A nanobody against 4-hydroxybenzoyl-CoA thioesterase

The target was 4-hydroxybenzoyl-CoA thioesterase from Aromatoleum: MPRIKVELPERFSFAIEIPVQALHINGAGHVDNAQMVVLISGAREAFFVGLGYNQNNVEGLGTVITDAAFQYMSEAFEGETLVFRLAANDFNRYGGDIVCRVSERESGREVARAKLGFVFFDYTTRKVAPIPPRFLERVAAA

The starting nanobody, numbered sequentially along its chain, was: QVQLQESGGGLVQPGGSLRLSCAASGTIPDDNKLGWYRQAPGKERELVASILSEFIFLYAESVEGRFTISRDNVKNTLYLQMNSLKPEDTAMYYCRDITTDSWGQGTQVTVSS

In silico complex, binder last:
Amino acid sequence: MPRIKVELPERFSFAIEIPVQALHINGAGHVDNAQMVVLISGAREAFFVGLGYNQNNVEGLGTVITDAAFQYMSEAFEGETLVFRLAANDFNRYGGDIVCRVSERESGREVARAKLGFVFFDYTTRKVAPIPPRFLERVAAA
Amino acid sequence: QVQLQESGGGLVQPGGSLRLSCAASGTIPDDNKLGWYRQAPGKERELVASILSEFIFLYAESVEGRFTISRDNVKNTLYLQMNSLKPEDTAMYYCRDITTDSWGQGTQVTVSS
């Protein structure tokens, strides 16, 4: 059976460090795979904040995740700090993808990868909306 | 809508320190995302630092290791401790409740010899 493989871009435009807390740890003593998804979602929120937006207001539009793929490469443990590196790419008329690589800060050990498809959404019309040109400009300048 | 007021700006020599404060007119929910932004003449406003959760902080690369964001939930106040200041840090500094998209009026920081 084919395995999910998340391909990485040549360049990441954003990074954030998040320390692993006890609440992230499962009964086997490592970061739970569902908690990794929560952490990656938080890094995605930070990506929009770093561009001067929030994910619910990008040039007057919201963002909606359309699909997600995750690769779990190694375990992470309480007391470690994870580095989340993000890039937005594969743009289309209505959105694109956010790719995330997760590594442990001290060792450089690769922990996880994600690819999150998104579209822009106009909550006043309740329709998918075209990608705002200014969003593309800010992503390109990052 | 909670109103935000910055203070603590001023003139300082290179290598000096300042502490900016942002007082809120009411209670800000603990899980609101808060930040400091700055705008130098002729430039766009840029993020300096933010608190996105109890454990998640975001810093601009240019200030990493020199600036520290913090909040006091009892006083409803956001702080920016700025150390090892450089002329490039000269700007108007704004606090923002990112969750509500509310801004303060700004406080000027000038770093010059």
């Amino acid at each position: 059976m084919p395995r999910i493989k998340v391909e990485l871009p040549e360049r990441f435009s954003f990074a954030i460090e998040i320390p692993v807390q006890a609440l992230h740890i499962n009964g086997a003593g490592h970061v739970d795979n569902a908690q990794m998804v929560v952490l990656i979602s938080g890094a995605r929120e930070a990506f929009f904040v770093g561009l001067g937006y929030n994910q619910n207001n990008v040039e007057g539009l919201g963002t909606v995740i359309t699909d997600a793929a995750f690769q779990y490469m190694s375990e992470a443990f309480e007391g470690e700090t994870l580095v989340f590196r993000l890039a937005a790419n594969d743009f289309n008329r209505y959105g694109g993808d956010i790719v995330c690589r997760v590594s442990e800060r001290e060792s450089g050990r690769e922990v996880a990868r994600a690819k999150l498809g998104f579209v822009f959404f106009d909550y006043t019309t309740r329709k998918v909306a075209p990608i705002p040109p200014r969003f593309l400009e800010r992503v390109a300048a990052a | 809508q909670v109103q935000l007021q910055e203070s603590g700006g001023g003139l300082v020599q290179p290598g000096g320190s300042l502490r900016l404060s942002c007082a809120a007119s009411g209670t800000i929910p603990d899980d609101n995302k808060l930040g400091w932004y700055r705008q130098a003449p002729g430039k766009e406003r840029e993020l300096v630092a933010s608190i996105l959760s109890e454990f998640i902080f975001l810093y601009a690369e240019s200030v990493e290791g020199r600036f520290t964001i913090s909040r006091d939930n009892v006083k409803n106040t956001l702080y920016l401790q700025m150390n090892s200041l450089k002329p490039e840090d000269t700007a108007m500094y704004y606090c923002r409740d990112i969750t509500t998209d509310s801004w303060g009026q700004g406080t000027q920081v000038t770093v010059s010899s």

All structures and binding changes described here were computed by a model, not measured.

With I98S/D101Q in the binder's CDR3, the complex was predicted to be looser than with the starting design. I98 had rested against target V49 and made a backbone hydrogen bond to target N54, while D101 only grazed target N57. The variant could not be placed reliably. Serine may have given up a useful nonpolar contact, but its effect could not be separated from the loss of charge at 101.

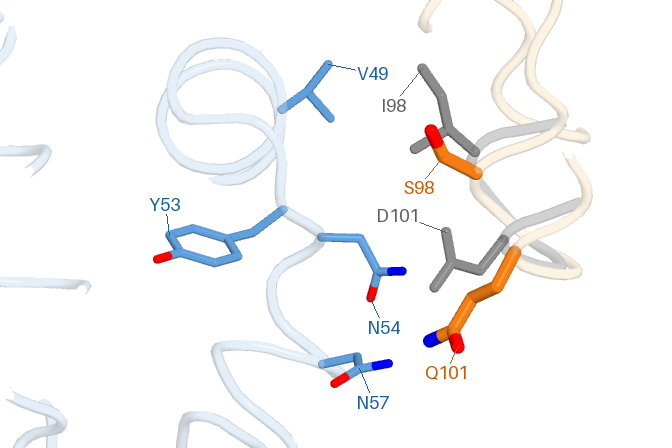
I98S/D101Q laid onto the earlier pose near target V49, N54 and N57, with old side chains gray, new ones orange and target residues blue. Throughout, dashed lines are the polar contacts of just the one model drawn; the text follows the consensus of the predictions, so the two can differ.

As for L52W/L58I in CDR2, this binder was expected to hold the target more loosely. L52 had lain against target A46 and V49 on a helix, and L58 against target F14 and V49. No dependable pose emerged. Both replacements were hydrophobic, so the bulk of tryptophan or the branching of isoleucine may have been the problem.

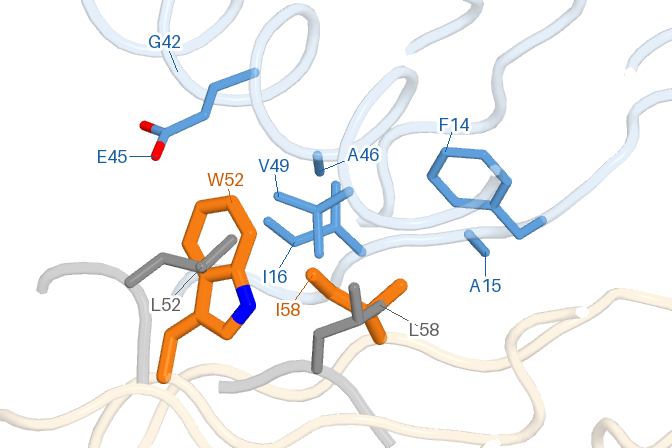
L52W/L58I beside target F14, A46 and V49.

For S53T/I56L, the prediction was reduced binding, and the starting design remained the running best. In CDR2, S53 had no lasting contact, whereas I56 sat against I16 and I18 on a target strand. Both mutations were conservative, and without a trustworthy pose the loss went unexplained.

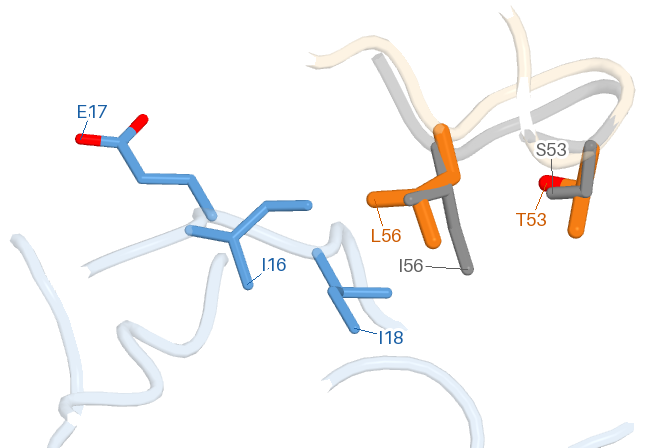
S53T/I56L beside target I16, E17 and I18.

Following F55W/I56M, the binder was predicted to bind more tightly and became the running best. F55 had touched only target Q21, but the larger tryptophan also reached target P19 and L23. Methionine kept the contacts with target I16 and I18 and extended to target G42, where the absence of a side chain could leave room for a flexible neighbor. Either gain in packing might have helped.

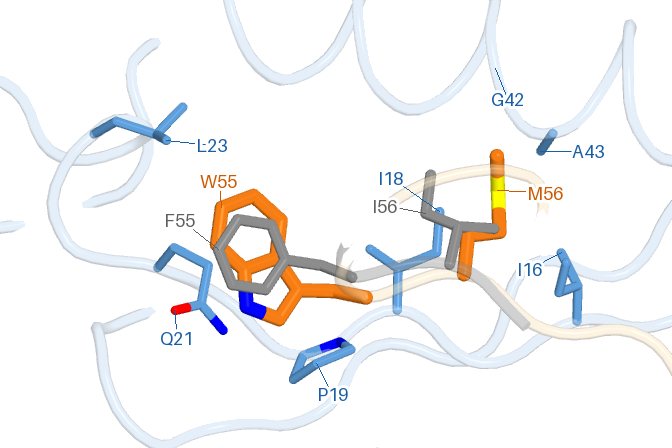
F55W/I56M among target I16, I18, P19, Q21, L23 and G42.

All told, the W55K/L58F variant bound far more weakly in the model and was dropped. Lysine replaced the ring that had covered target P19, Q21 and L23. Phenylalanine put a rigid ring where L58 had fitted among target F14, I16, A46 and V49. Lost packing and crowding were both plausible, though the pose was too uncertain to show either.

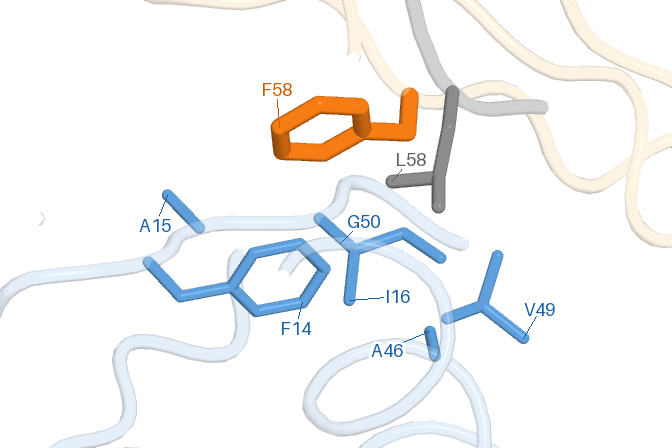
L58F among target F14, I16, A46 and V49.

The complex bearing N32H/M56I was likely looser than that of the running best. N32 in CDR1 had made no regular contact, while M56 had spanned target I16, I18 and G42. The model found no convincing placement for the variant, so the cost could not be assigned to either the histidine or the restored isoleucine.

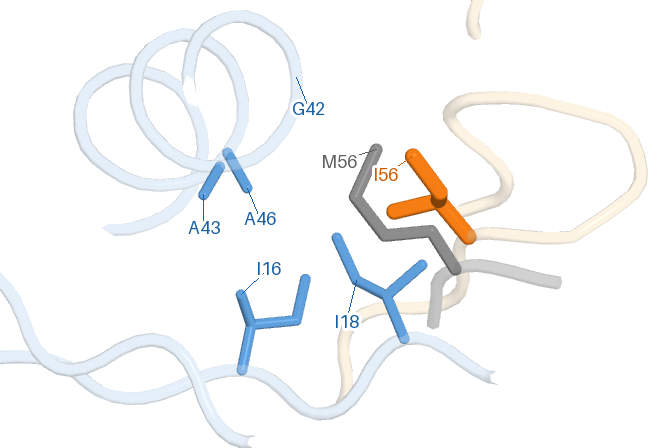
M56I near target I16, I18 and G42.

In the case of E54R/W55F, predicted binding was about that of the running best, which was retained. Neither glutamate nor arginine at binder position 54 engaged the target steadily. Phenylalanine kept target P19 and Q21 but lost L23, suggesting that the extra reach of tryptophan mattered little.

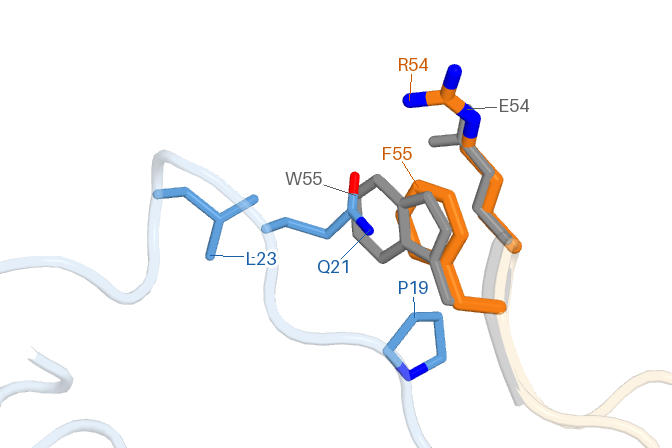
E54R/W55F with target P19, Q21 and L23.

The computed verdict on L52V/M56I was enhanced binding, and both mutations were carried forward. Valine kept the contacts with target A46 and V49 and added E45. Isoleucine held target I18 and G42 but lost I16, and the backbone hydrogen bond from binder I98 to target N54 disappeared. M56I had now appeared in both a loss and a gain, so its partner mutation probably mattered, although the contacts did not clearly explain the improvement.

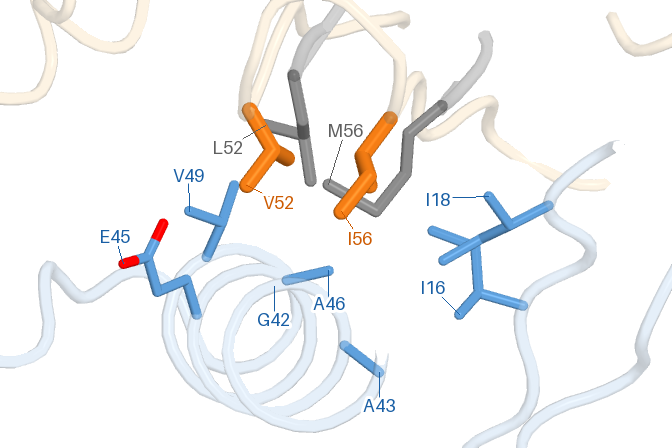
L52V/M56I beside target I18, G42, E45, A46 and V49.

After P29S/W55F, the binder was expected to bind more tightly, making it the running best. Position 29 in CDR1 had no persistent contact before or after, and phenylalanine met target Q21 and L23 just as tryptophan had in the preceding best. The contacts offered no explanation, though replacing a rigid proline might have let CDR1 settle differently.

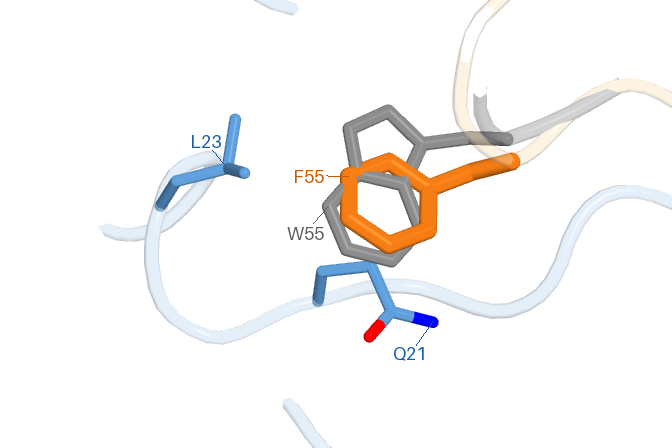
W55F beside target Q21 and L23.

On balance, the V52L/F55D variant bound about equally well in the model and was not adopted. Leucine only brushed target A46 and V49, while aspartate lay against target P19 and hydrogen-bonded to Q21. The binder shifted, pairing the backbones of its F57 and Y59 with target E17 and A15, respectively. It also lost the salt bridge from its K33 to target E45 and the contact of its I56 with target G42. These gains and losses may have cancelled.

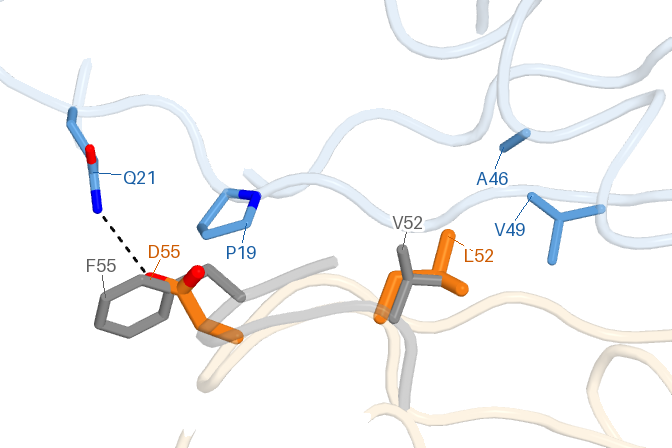
V52L/F55D near target P19, Q21, A46 and V49, with the old binder laid onto the new pose.

The complex formed with I56M/I98L was likely tighter, and this variant became the running best. Methionine added target I16 to the contacts with I18 and G42, while residue 98 of the binder remained at the fringe. The pose moved: binder K33 and V52 left target E45, and binder F57 gained a backbone hydrogen bond with target E17 and packing against E17 and P19. Closer pairing with the target strand appeared to outweigh the lost salt bridge, though neither mutation could be credited alone.

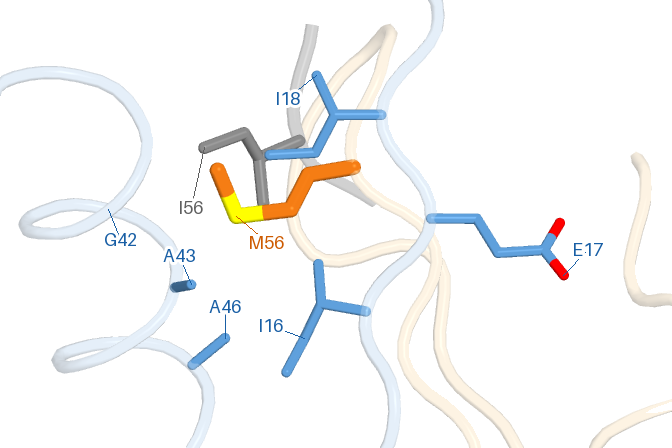
I56M among target I16, E17, I18 and G42.

With D30K/T99D, the binder was predicted to hold the target much more loosely. Position 30 in CDR1 still lacked a stable contact, and the new aspartate in CDR3 merely skimmed target N54. The previous trade was reversed, however: binder K33 and V52 returned to target E45, while binder F57 lost its hydrogen bond and packing along the strand. That shift was a plausible source of the loss.

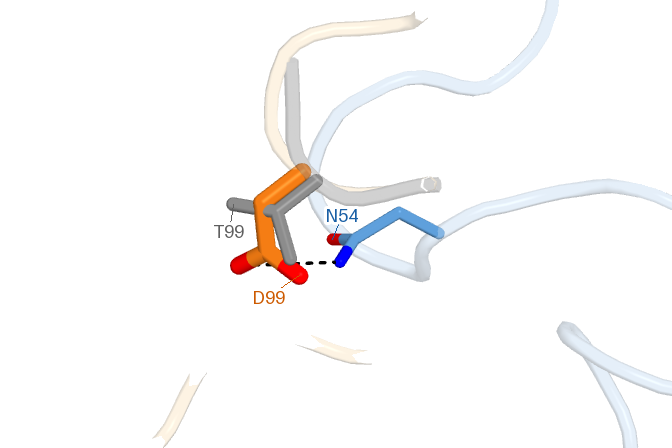
T99D near target N54, with the old binder laid onto the new pose.

For M56A/L58K/Y59R, the model indicated sharply reduced binding and gave no reliable pose. Alanine removed most of the side chain that had reached target I16, I18 and G42. Lysine brought a charge to the site bounded by target F14, I16 and V49, where shedding water would probably be costly. Arginine replaced a tyrosine that had leaned on target E17 and paired with the backbone of A15. Any of the three could have contributed.

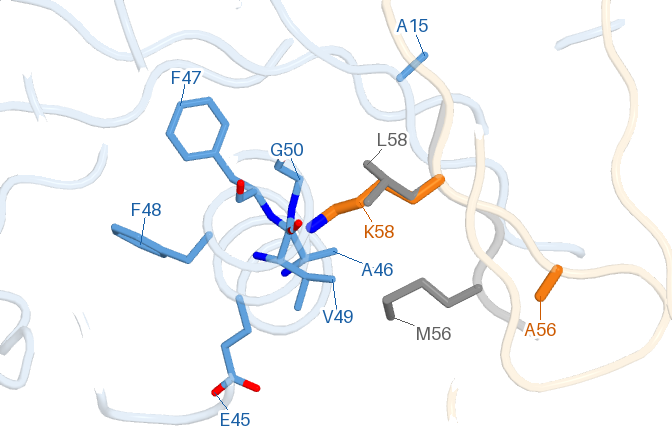
M56A/L58K laid onto the earlier pose near target A15, A46, V49 and G50.

Following D30K/N32Q/V52L, the binder was expected to bind more tightly, and all three mutations were kept. Neither CDR1 position made a steady contact, and leucine met target A46 as valine had. Elsewhere, binder framework residue E44 gained a salt bridge with target R134, so the benefit may have been indirect. The presence of D30K here suggested that T99D had been the more damaging member of the earlier pair.

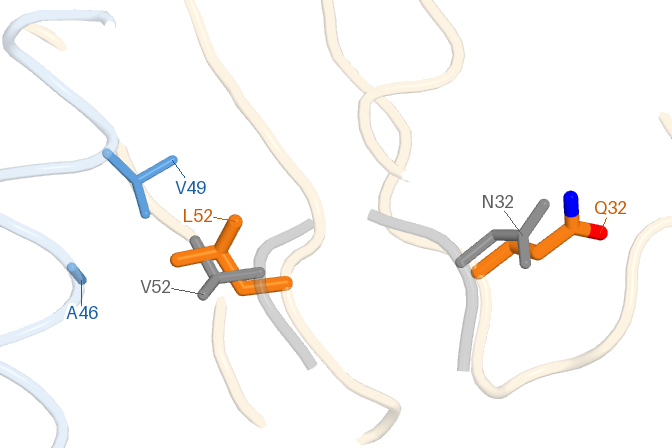
N32Q/V52L with target A46 and V49.

Overall, the Q32D/L58I variant was computed to bind far more weakly. Binder position 32 still had no regular partner. Leucine at 58 had bridged target F14 and I16 on the strand and V49 on the helix, but isoleucine touched only helix residues A46 and V49. As the pose shifted, binder L47 moved from target F14 to V49, binder F57 lost its hold on target E17, and binder K33 rejoined target E45. Branching near the backbone may have suited this site poorly, although an effect of the new aspartate could not be excluded.

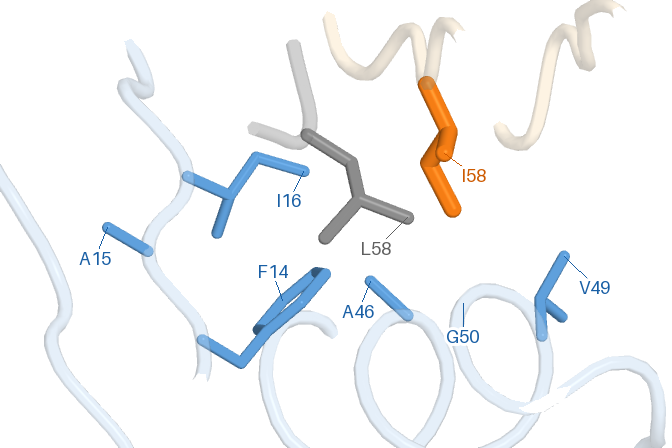
L58I among target F14, I16, A46 and V49.

The complex carrying I28L/E54R was likely much looser than that of the running best. Neither binder position contacted the target consistently, before or after. Yet binder L47 left target F14, binder F57 left target E17, and the salt bridge from binder K33 to target E45 returned. The contacts did not reveal why the pose moved, and E54R had been tolerated in an earlier background.

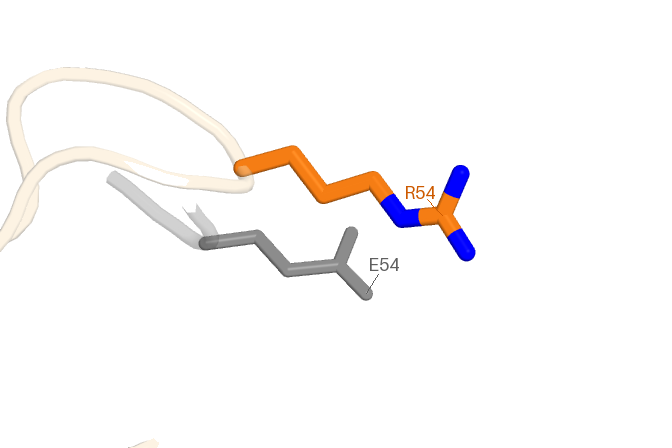
E54R, with no target residue close enough to be drawn.

As for L58M/Y59R, the modelled binding was far looser. Methionine kept target I16 but exchanged F14 and V49 for A46 and G50. Arginine preserved the backbone bond to target A15 and formed a salt bridge with target E17, but sat near the like charge of target R85. Binder E61 gained contact with target F14 and a salt bridge to R85, while binder L52, M56 and F57 lost packing against target A46, G42 and E17, respectively. The new ion pairs apparently could not repay the lost packing and possible repulsion.

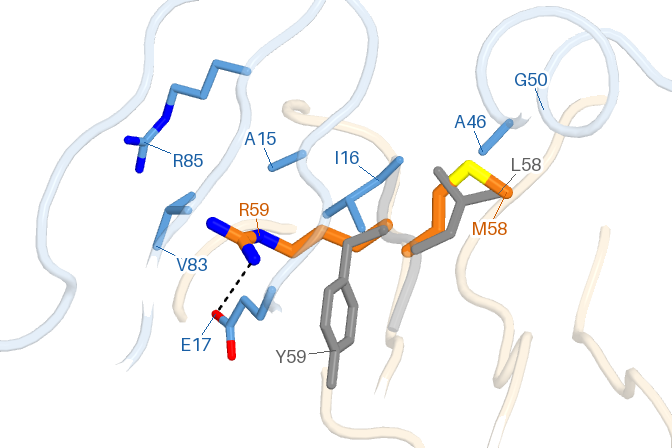
L58M/Y59R among target A15, I16, E17, A46, G50 and R85.

The prediction for K30S/M56L was greatly reduced binding. Binder K30 had no steady partner, whereas M56 had reached target I16, I18 and G42. The variant's placement was uncertain, but leucine at 56 had now featured in two losses. Its shape may have fitted poorly, although it was never tested alone.

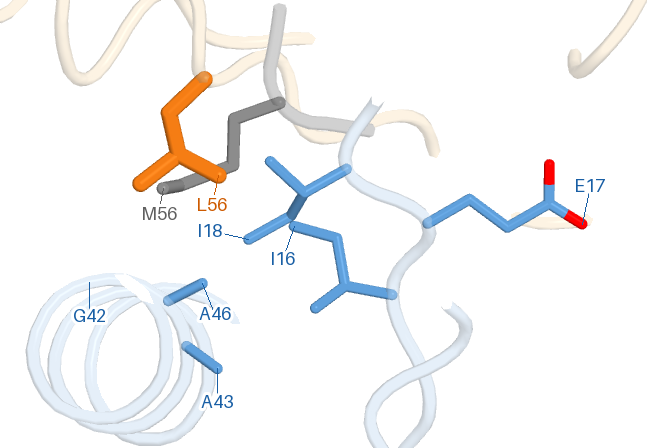
M56L near target I16, I18 and G42.

The best design overall arose from the D30K/N32Q/V52L variant. It differed from the start by P29S/D30K/N32Q/I56M/I98L and was predicted to bind far more strongly, with a confidently modelled interface.

Its sequence was: QVQLQESGGGLVQPGGSLRLSCAASGTISKDQKLGWYRQAPGKERELVASILSEFMFLYAESVEGRFTISRDNVKNTLYLQMNSLKPEDTAMYYCRDLTTDSWGQGTQVTVSS

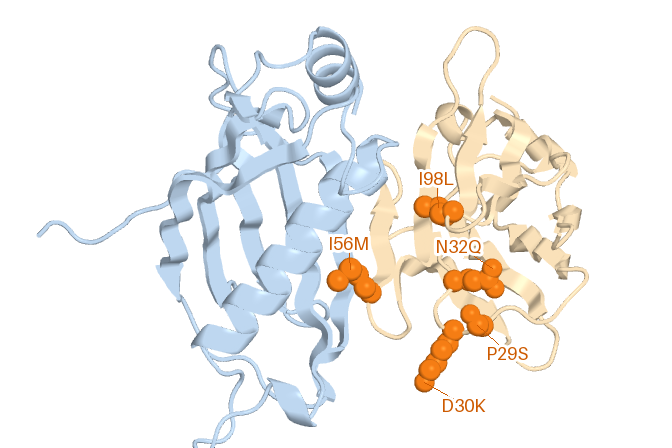
The final complex, with the target pale blue, the binder pale orange and side chains that differ from the start as orange spheres.

The predictions favored a binder whose CDR2 ran along the target strand while presenting nonpolar side chains toward both that strand and the neighboring helix. Binder F57, Y59 and E61 made backbone hydrogen bonds with target E17, A15 and S13, respectively. Leucine was preferred at binder position 58, against target F14, I16 and V49: every variant that replaced it fared worse, though each carried other mutations. At binder position 56, methionine spanned target I16, I18 and G42, and isoleucine was workable in some backgrounds. Leucine or valine served at binder position 52 against target A46, while position 55 accepted phenylalanine, tryptophan and, in one variant, aspartate near target Q21. The binder's framework added L47 against target F14 and salt bridges from E44 and E64 to target R134 and R85.

The predictions disfavored variants with tryptophan at binder position 52, lysine at 55, leucine or alanine at 56, arginine at 59, serine at 98 or aspartate at 99. Once the strand pairing had formed, they also disfavored trading the hold of binder F57 on target E17 for a salt bridge to target E45, a shift that even mutations outside the interface could bring about. Preserving the backbone pairing and the nonpolar fit beside it appeared to count for more than adding charged contacts.